The target is the sporulation-specific cell division protein SsgB.

Target sequence: MNTTVSCELHLRLVVSSESSLPVPAGLRYDTADPYAVHATFHTGAEETVEWVFARDLLAEGLHRPTGTGDVRVWPSRSHGQGVVCIALSSPEGEALLEAPARALESFLKRTDAAVPPGTEHRHFDLDQELSHILAES

Starting minibinder: RPLSEWYYKEYLAMKKELDEAKSDEEKIEIIKKHMELVAVLRANRRDPEYYERYQRWLDSLLQ

Predicted structure:
């Protein structure tokens, strides 16, 4: 049965070595999509942008640098506090975000309780996902 | 308007990786590696300018 784990947090968008902007964000994990964490970035009054991360990418990024191309994640410190840096890349540009490490860790522990790592396949229909991907010609 | 050539090229690369995969486990790893691309494909089918909206957001925040 579907269960959703969510949290609200405030990210920082790094714009220079001395400057950042707050980006309110929500994270959501749905047990029916067990490999993915969905993020919504609130960019304006009614403007949002969505990004989807592999759950295990975020979990590894709490502890060591990791990433596979358009997303890189690593632990760092900002103003004396633990953060997780998330670098997003696209053909048209890049963004560097900082997430509070404790909030992200707490969220991921809740997702681990819902679907323990290594058991995701019990909630995932690979054939259906492949059919969806391949139909997008 | 079709997807950008860069985006479509990345999609073709993912398809090739999936065709060459030898196990379900390898296919899952490929999907995880391209998780955002998979999400963009779903959004783009319903909203073909989704990727351009994302890029405009980044531009407005960076300069």
């Amino acid at each position: 049965m579907n269960t959703t784990v969510s949290c609200e947090l405030h990210l920082r968008l790094v714009v220079s070595s001395e400057s950042s902007l707050p980006v309110p964000a929500g994270l959501r994990y749905d047990t029916a999509d067990p490999y993915a964490v969905h993020a919504t970035f609130h960019t304006g009054a009614e403007e949002t942008v969505e990004w989807v991360f592999a759950r295990d990418l975020l979990a590894e990024g709490l502890h060591r640098p990791t990433g596979t191309g358009d997303v890189r994640v690593w632990p760092s410190r900002s103003h004396g506090q633990g953060v997780v840096c998330i670098a997003l890349s696209s053909p048209e540009g890049e963004a560097l975000l900082e997430a509070p490490a404790r909030a992200l860790e707490s969220f991921l522990k809740r997702t681990d309780a819902a679907v323990p790592p290594g058991t995701e396949h019990r909630h995932f229909d690979l054939d259906q996902e492949l059919s969806h991907i391949l139909a997008e010609s | 308007r079709p997807l950008s050539e860069w985006y479509y090229k990345e999609y073709l690369a993912m398809k090739k990786e999936l065709d060459e995969a030898k196990s379900d486990e390898e296919k899952i790893e490929i999907i995880k590696k391209h998780m955002e691309l998979v999400a963009v494909l779903r959004a783009n089918r319903r909203d073909p300018e989704y990727y351009e909206r994302y890029q405009r957001w980044l531009d407005s925040l960076l300069q």

Every structure and outcome described here comes from computation rather than measurement.

## Candidate 1: Asp24Lys

This replacement reverses a charge in the binder's second helix. The starting design cannot be placed reliably on SsgB, so the partners of Asp24 are unknown. The predicted effect is negative. The candidate also lacks a dependable placement, leaving the result unexplained, and the start remains the running best.

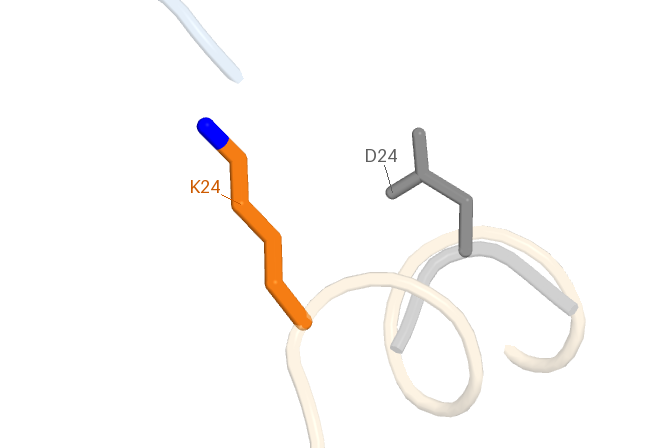
Asp24Lys, with the old side chain gray and the new one orange; target residues, blue in other close-ups, are too distant to appear. These views use one predicted model apiece and draw its polar contacts as dashes; the description keeps to bonds found in a majority of the models.

## Candidate 2: Met35Lys and Arg45Met

Helix 2 gains a positive charge at position 35 and loses one at 45. Neither original residue has assignable contacts. The pair is inferior by the score and is dropped. The docking stays uncertain, and the two effects cannot be separated.

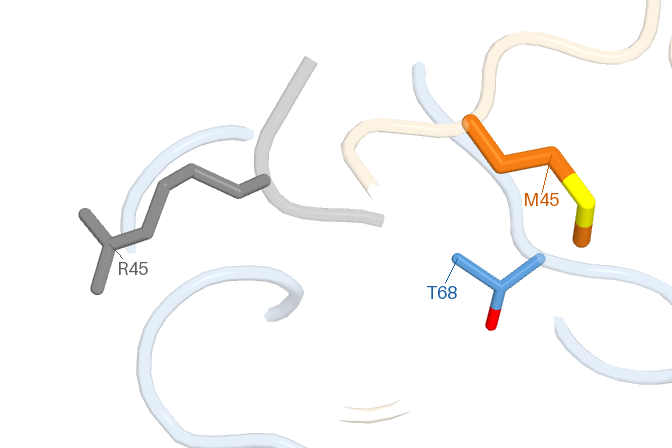
Arg45Met near target Thr68, with the old binder overlaid on the new pose.

## Candidate 3: Arg45Ala

Binder Arg45, its partners still unknown, is cut back to a methyl side chain. This is predicted to be damaging, so arginine stays. Both candidates lacking it fare worse, which suggests that its length or charge is useful, although neither gives a trustworthy structure.

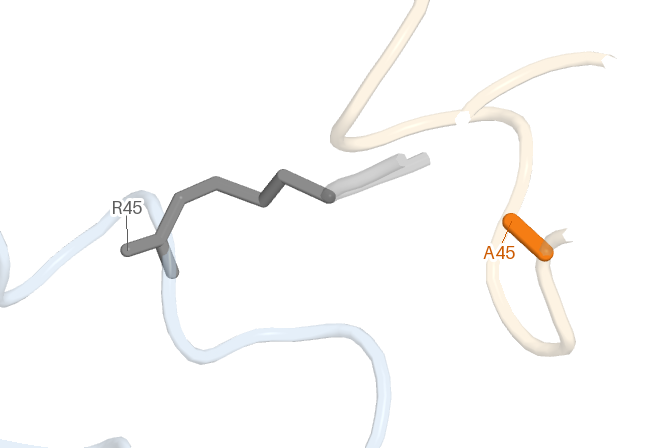
Arg45Ala, with no target residue close enough to draw.

## Candidate 4: Tyr11Glu

In helix 1, an acid replaces an aromatic ring whose contacts are undefined. The modelled interaction gets weaker, and tyrosine is retained. Lost ring surface or added charge could be responsible, but the complex is too uncertain to tell.

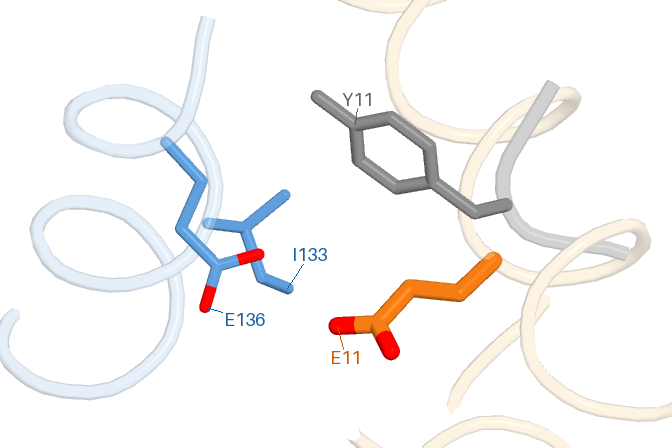
Tyr11Glu near target Ile133 and Glu136, with the old binder overlaid on the new pose.

## Candidate 5: Leu41His

Leu41 in binder helix 2, also without known partners, becomes a more polar histidine. The candidate is expected to be a weaker binder and is set aside. No reliable contacts emerge to explain why.

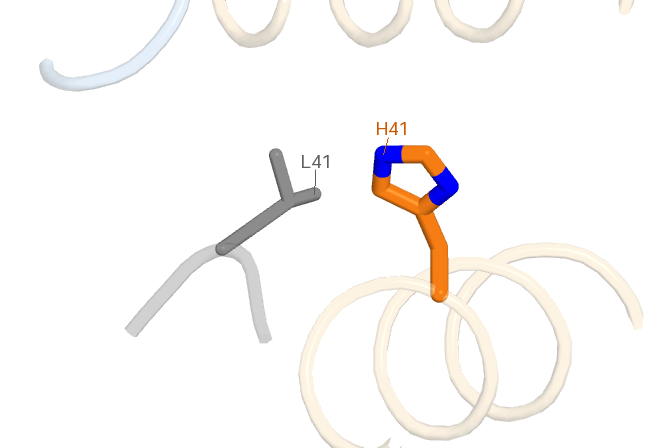
Leu41His, with no target residue in drawing range.

## Candidate 6: Lys32Leu

A hydrophobic side chain takes the place of Lys32 in helix 2, whose contacts cannot yet be assigned. By the score, the result is inferior to the start, which stands. The charge may matter, though the unresolved docking offers no confirmation.

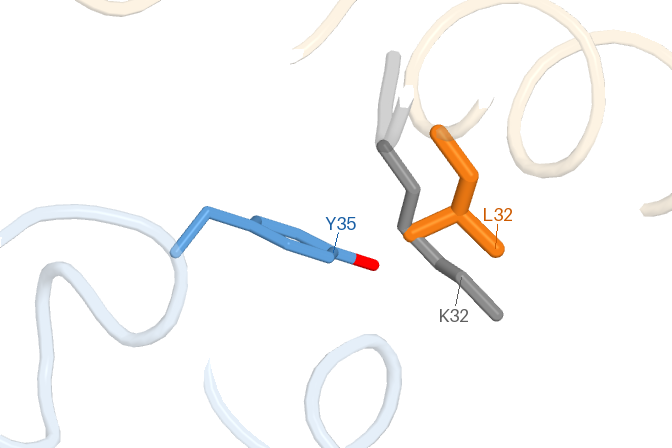
Lys32Leu near target Tyr35, with the old binder overlaid on the new pose.

## Candidate 7: Asp19Arg

Asp19 in helix 1, likewise unplaced against the target, gives way to a long, basic side chain. The predicted effect is positive, and this becomes the running best. The binder now takes a defined position, yet its Arg19 makes no consistent contact with SsgB. The benefit may be indirect, through charge balance or arginine's greater tendency to form helices.

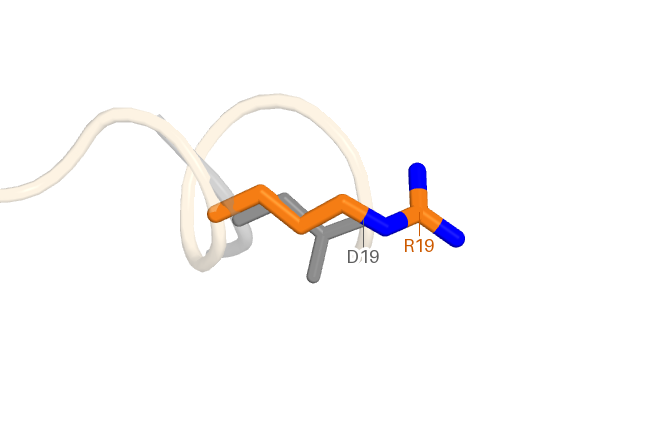
Asp19Arg, with no target residue near enough to show.

## Candidate 8: Arg53Tyr

Arg53 in binder helix 3 only grazes target Val49. Replacing it with tyrosine is predicted to be severely damaging, so arginine is kept. The defined docking disappears. So slight a contact does not explain so large a loss, and a role within the binder itself is possible.

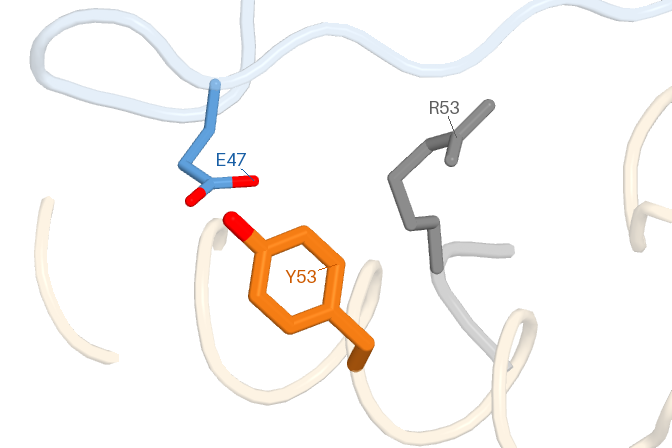
Arg53Tyr near target Glu47, with the variant overlaid on the earlier pose.

## Candidate 9: Glu36Ile

Binder Glu36, in helix 2, lies against target Trp51 and hydrogen-bonds to the backbone of target Val52. With isoleucine here, the modelled interaction gets much weaker, and the replacement is rejected. No reliable placement survives, plausibly because a hydrocarbon side chain cannot satisfy the polar groups along a target strand.

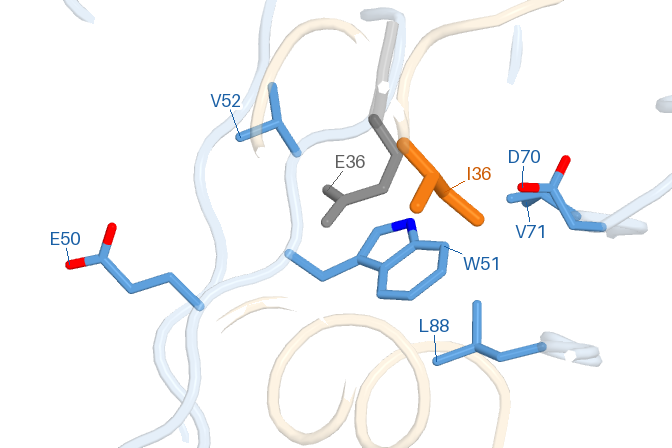
Glu36Ile overlaid on the earlier pose, among target residues including Trp51, Val52 and Asp70.

## Candidate 10: Arg42Ala

Arg42 in helix 2 forms salt bridges with target Asp33 and Glu129. Shortening it to alanine has a strongly negative predicted effect, and the running best is unchanged. The binder's position becomes uncertain. Alanine can pair with neither acid, so those bridges probably help to anchor the complex.

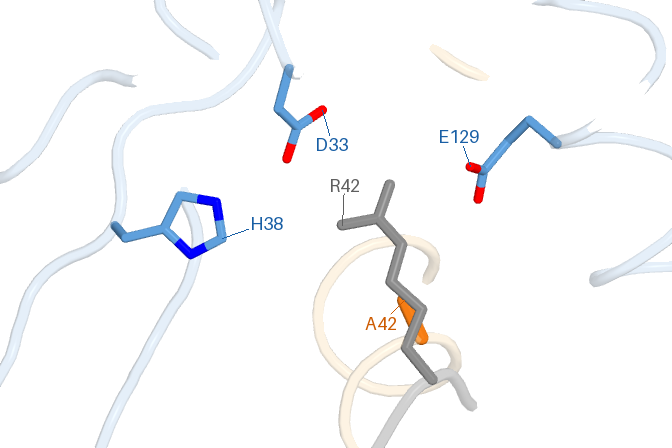
Arg42Ala overlaid on the earlier pose, with target Asp33, His38 and Glu129.

## Candidate 11: Lys15Phe and Tyr50Gln

Helix 1 gains a ring and helix 3 loses one. Beforehand, binder Lys15 rests on target Leu134, while binder Tyr50 touches target Glu50 and hydrogen-bonds to its backbone. The candidate is far inferior by the score and is discarded. It has no dependable docking; disturbing either contact could be the cause.

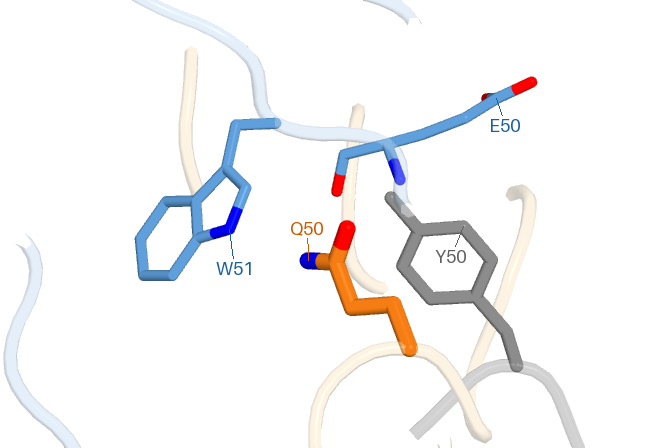
Tyr50Gln beside target Glu50 and Trp51.

## Candidate 12: Tyr11Phe and Tyr54Thr

Two binder tyrosines change together. Tyr11 leans on target Ile133 and hydrogen-bonds to its backbone, and Tyr54, in helix 3, meets target Val49 and Trp51. The pair is predicted to be advantageous, and both are carried forward.

Phe11 now lies against target Glu136, and Thr54 keeps the Trp51 contact. Binder Arg19 and Lys27 reach target Leu134 and Leu130 respectively, while binder Asp24 approaches the like-charged target Asp127. Binder Ile31 leaves target Ile133, and binder Ala39 leaves target Val52. Such scattered changes suggest that the binder reseats itself, but neither replacement can be credited alone.

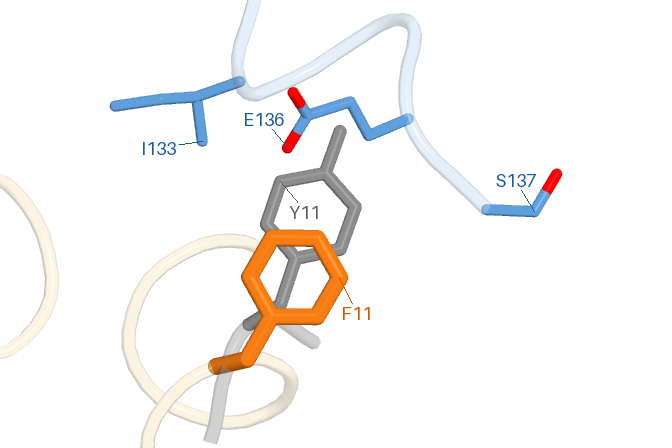
Tyr11Phe with target Ile133, Glu136 and Ser137, the old binder overlaid on the new pose.

## Candidate 13: Thr54Trp and Leu62Gln

Both replacements fall in helix 3, where Thr54 touches target Trp51 and Leu62 covers the target stretch from Glu92 to Ala95. A weaker binder is expected, and neither is adopted.

Trp54 contacts target Val49 and Trp51, while Gln62 trades leucine's packing for a hydrogen bond to the backbone of target Glu94. Among other shifts, binder Arg46 loses its salt bridge to target Asp33. Added bulk at 54 or lost nonpolar surface at 62 may outweigh the new contacts.

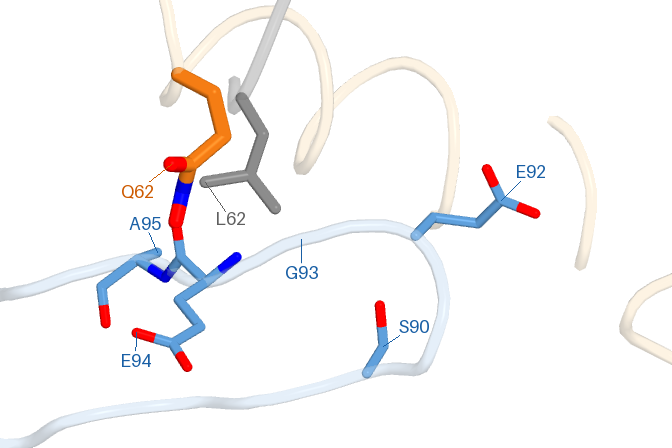
Leu62Gln beside target Ser90 and Glu92 through Ala95.

## Candidate 14: Met35Ser

Binder Met35 sits against target Tyr35 and Ala54. When serine replaces it, the modelled interaction gets much stronger, giving a new running best.

Ser35 still touches the target tyrosine. Binder Lys32 gains salt bridges to target Asp56 and Glu120, and binder Lys15 reaches target Ile133, although binder Arg19 parts from target Leu134. A small residue probably lets helix 2 settle where these charges can pair. That reading also fits the poorer result with a long lysine here, though it came with a second replacement.

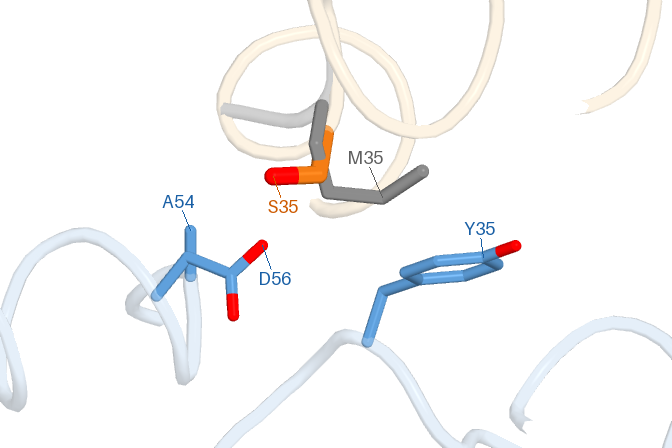
Met35Ser with target Tyr35, Ala54 and Asp56.

## Candidate 15: Leu41Met and Gln55Met

Methionine enters helices 2 and 3. Binder Leu41 only brushes target Glu136, and binder Gln55 skims target Trp51, Asp70 and Ser89 through Pro91. The pair is predicted to be tolerated, with essentially no change, so the running best stands.

Met41 packs against target Ile133 and Glu136, and Met55 against target Ser90. However, binder Arg45 loses a salt bridge to target Glu136, and binder Asp59 nears another acid, target Glu92. These and other gains and losses appear to cancel.

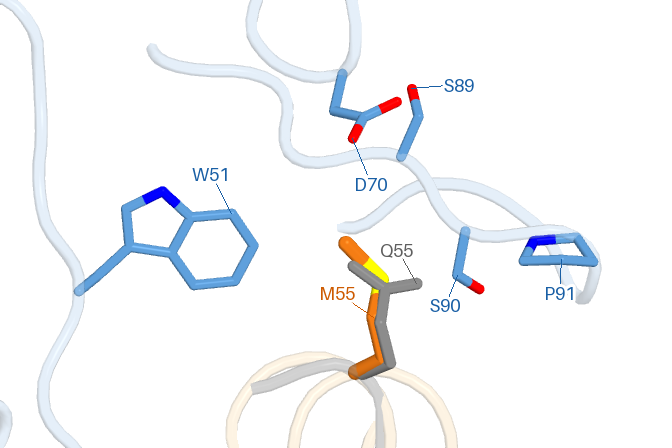
Gln55Met among target Trp51, Asp70, Ser89, Ser90 and Pro91.

## Candidate 16: Tyr7Arg

Arginine replaces Tyr7 in helix 1, which rests against target Asp70. The predicted effect is negative, and tyrosine stays.

Arg7 forms a salt bridge with that aspartate, but binder Lys32 loses its contact with target Tyr35 and its bridge to target Glu120, and binder Lys15 leaves target Ile133. Despite some new packing elsewhere, the local charge pair may cost more than it contributes.

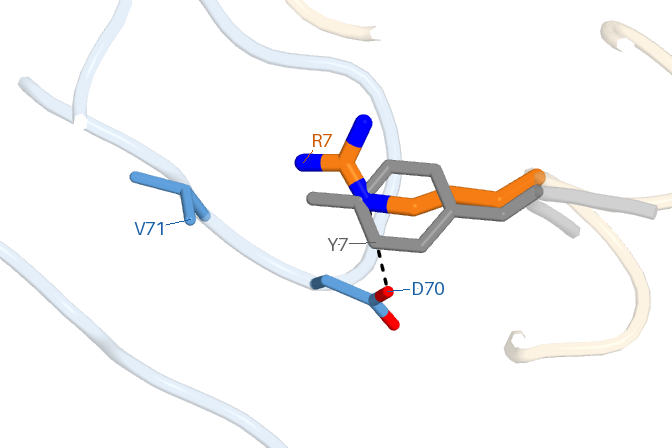
Tyr7Arg beside target Asp70 and Val71.

## Candidate 17: Glu36Gln

In the running best, binder Glu36 makes only glancing contact with target Ala54, Leu57, Asp70 and Val71. Its neutral counterpart, glutamine, is superior by the score and is carried forward.

Gln36 hydrogen-bonds to the backbone of target Val52 and Ala54 and nestles against target Phe53 and Leu57. Binder Ala39 also regains target Val52. An amide can both donate and accept hydrogen bonds, which likely suits this strand better than either a carboxylate near target Asp70 or the nonpolar isoleucine tried earlier.

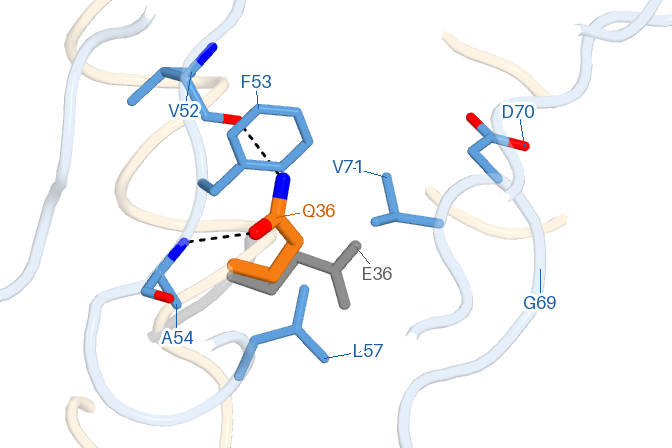
Glu36Gln among target residues including Val52, Phe53, Ala54 and Leu57.

## Candidate 18: Tyr7Arg with Gln36 present

Binder Tyr7, still against target Asp70, again becomes arginine. The predicted effect is about neutral, and the running best keeps tyrosine.

Arg7 forms the salt bridge and also hydrogen-bonds to the side chain and backbone of target Thr68, with no contacts lost elsewhere. These polar bonds seem merely to compensate for the ring's packing. The same replacement can thus fare differently as the rest of the binder changes.

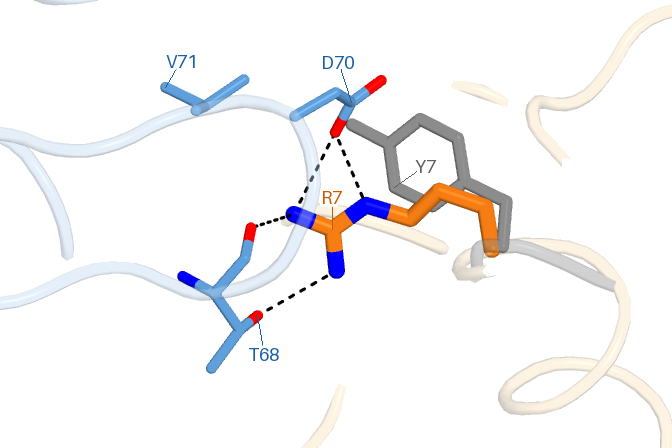
Tyr7Arg with target Thr68, Asp70 and Val71.

## What the predictions favor

The overall best is candidate 17, far superior to the start by the score and with a confidently modelled interface. It carries Tyr11Phe, Asp19Arg, Met35Ser, Glu36Gln and Tyr54Thr.

Final sequence: RPLSEWYYKEFLAMKKELREAKSDEEKIEIIKKHSQLVAVLRANRRDPEYYERTQRWLDSLLQ

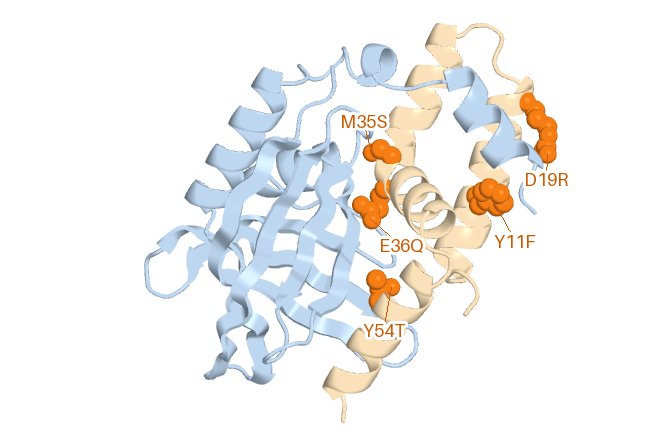
The final complex, with the target pale blue, the binder pale orange and side chains that differ from the start as orange spheres.

In binder helix 2, the predictions favor a small residue at 35 and a neutral amide at 36 that can bond to the target's strand backbone. Basic side chains flank them: Lys32 pairs with target Asp56 and Glu120, Arg42 with target Asp33 and Glu129, and Arg45 with target Glu129 and Glu136.

The other helices mainly supply packing. Binder Phe11, Met14, Lys15, Leu18 and Arg19 line the target segment from Leu130 to Glu136. Binder Tyr50, Thr54, Trp57 and Leu58 gather around target Trp51, while binder Leu62 covers target Glu92 and Gly93. Most of these were never varied alone, so their individual worth is inferred. Arginine is also favored at binder positions 19 and 53, for reasons the contacts leave unclear.

The predictions argue against bulk at binder position 35, an acid or hydrophobe at 36, and removing the positive charges at 32, 42 or 45. They do not reward a new contact that comes at the expense of established salt bridges.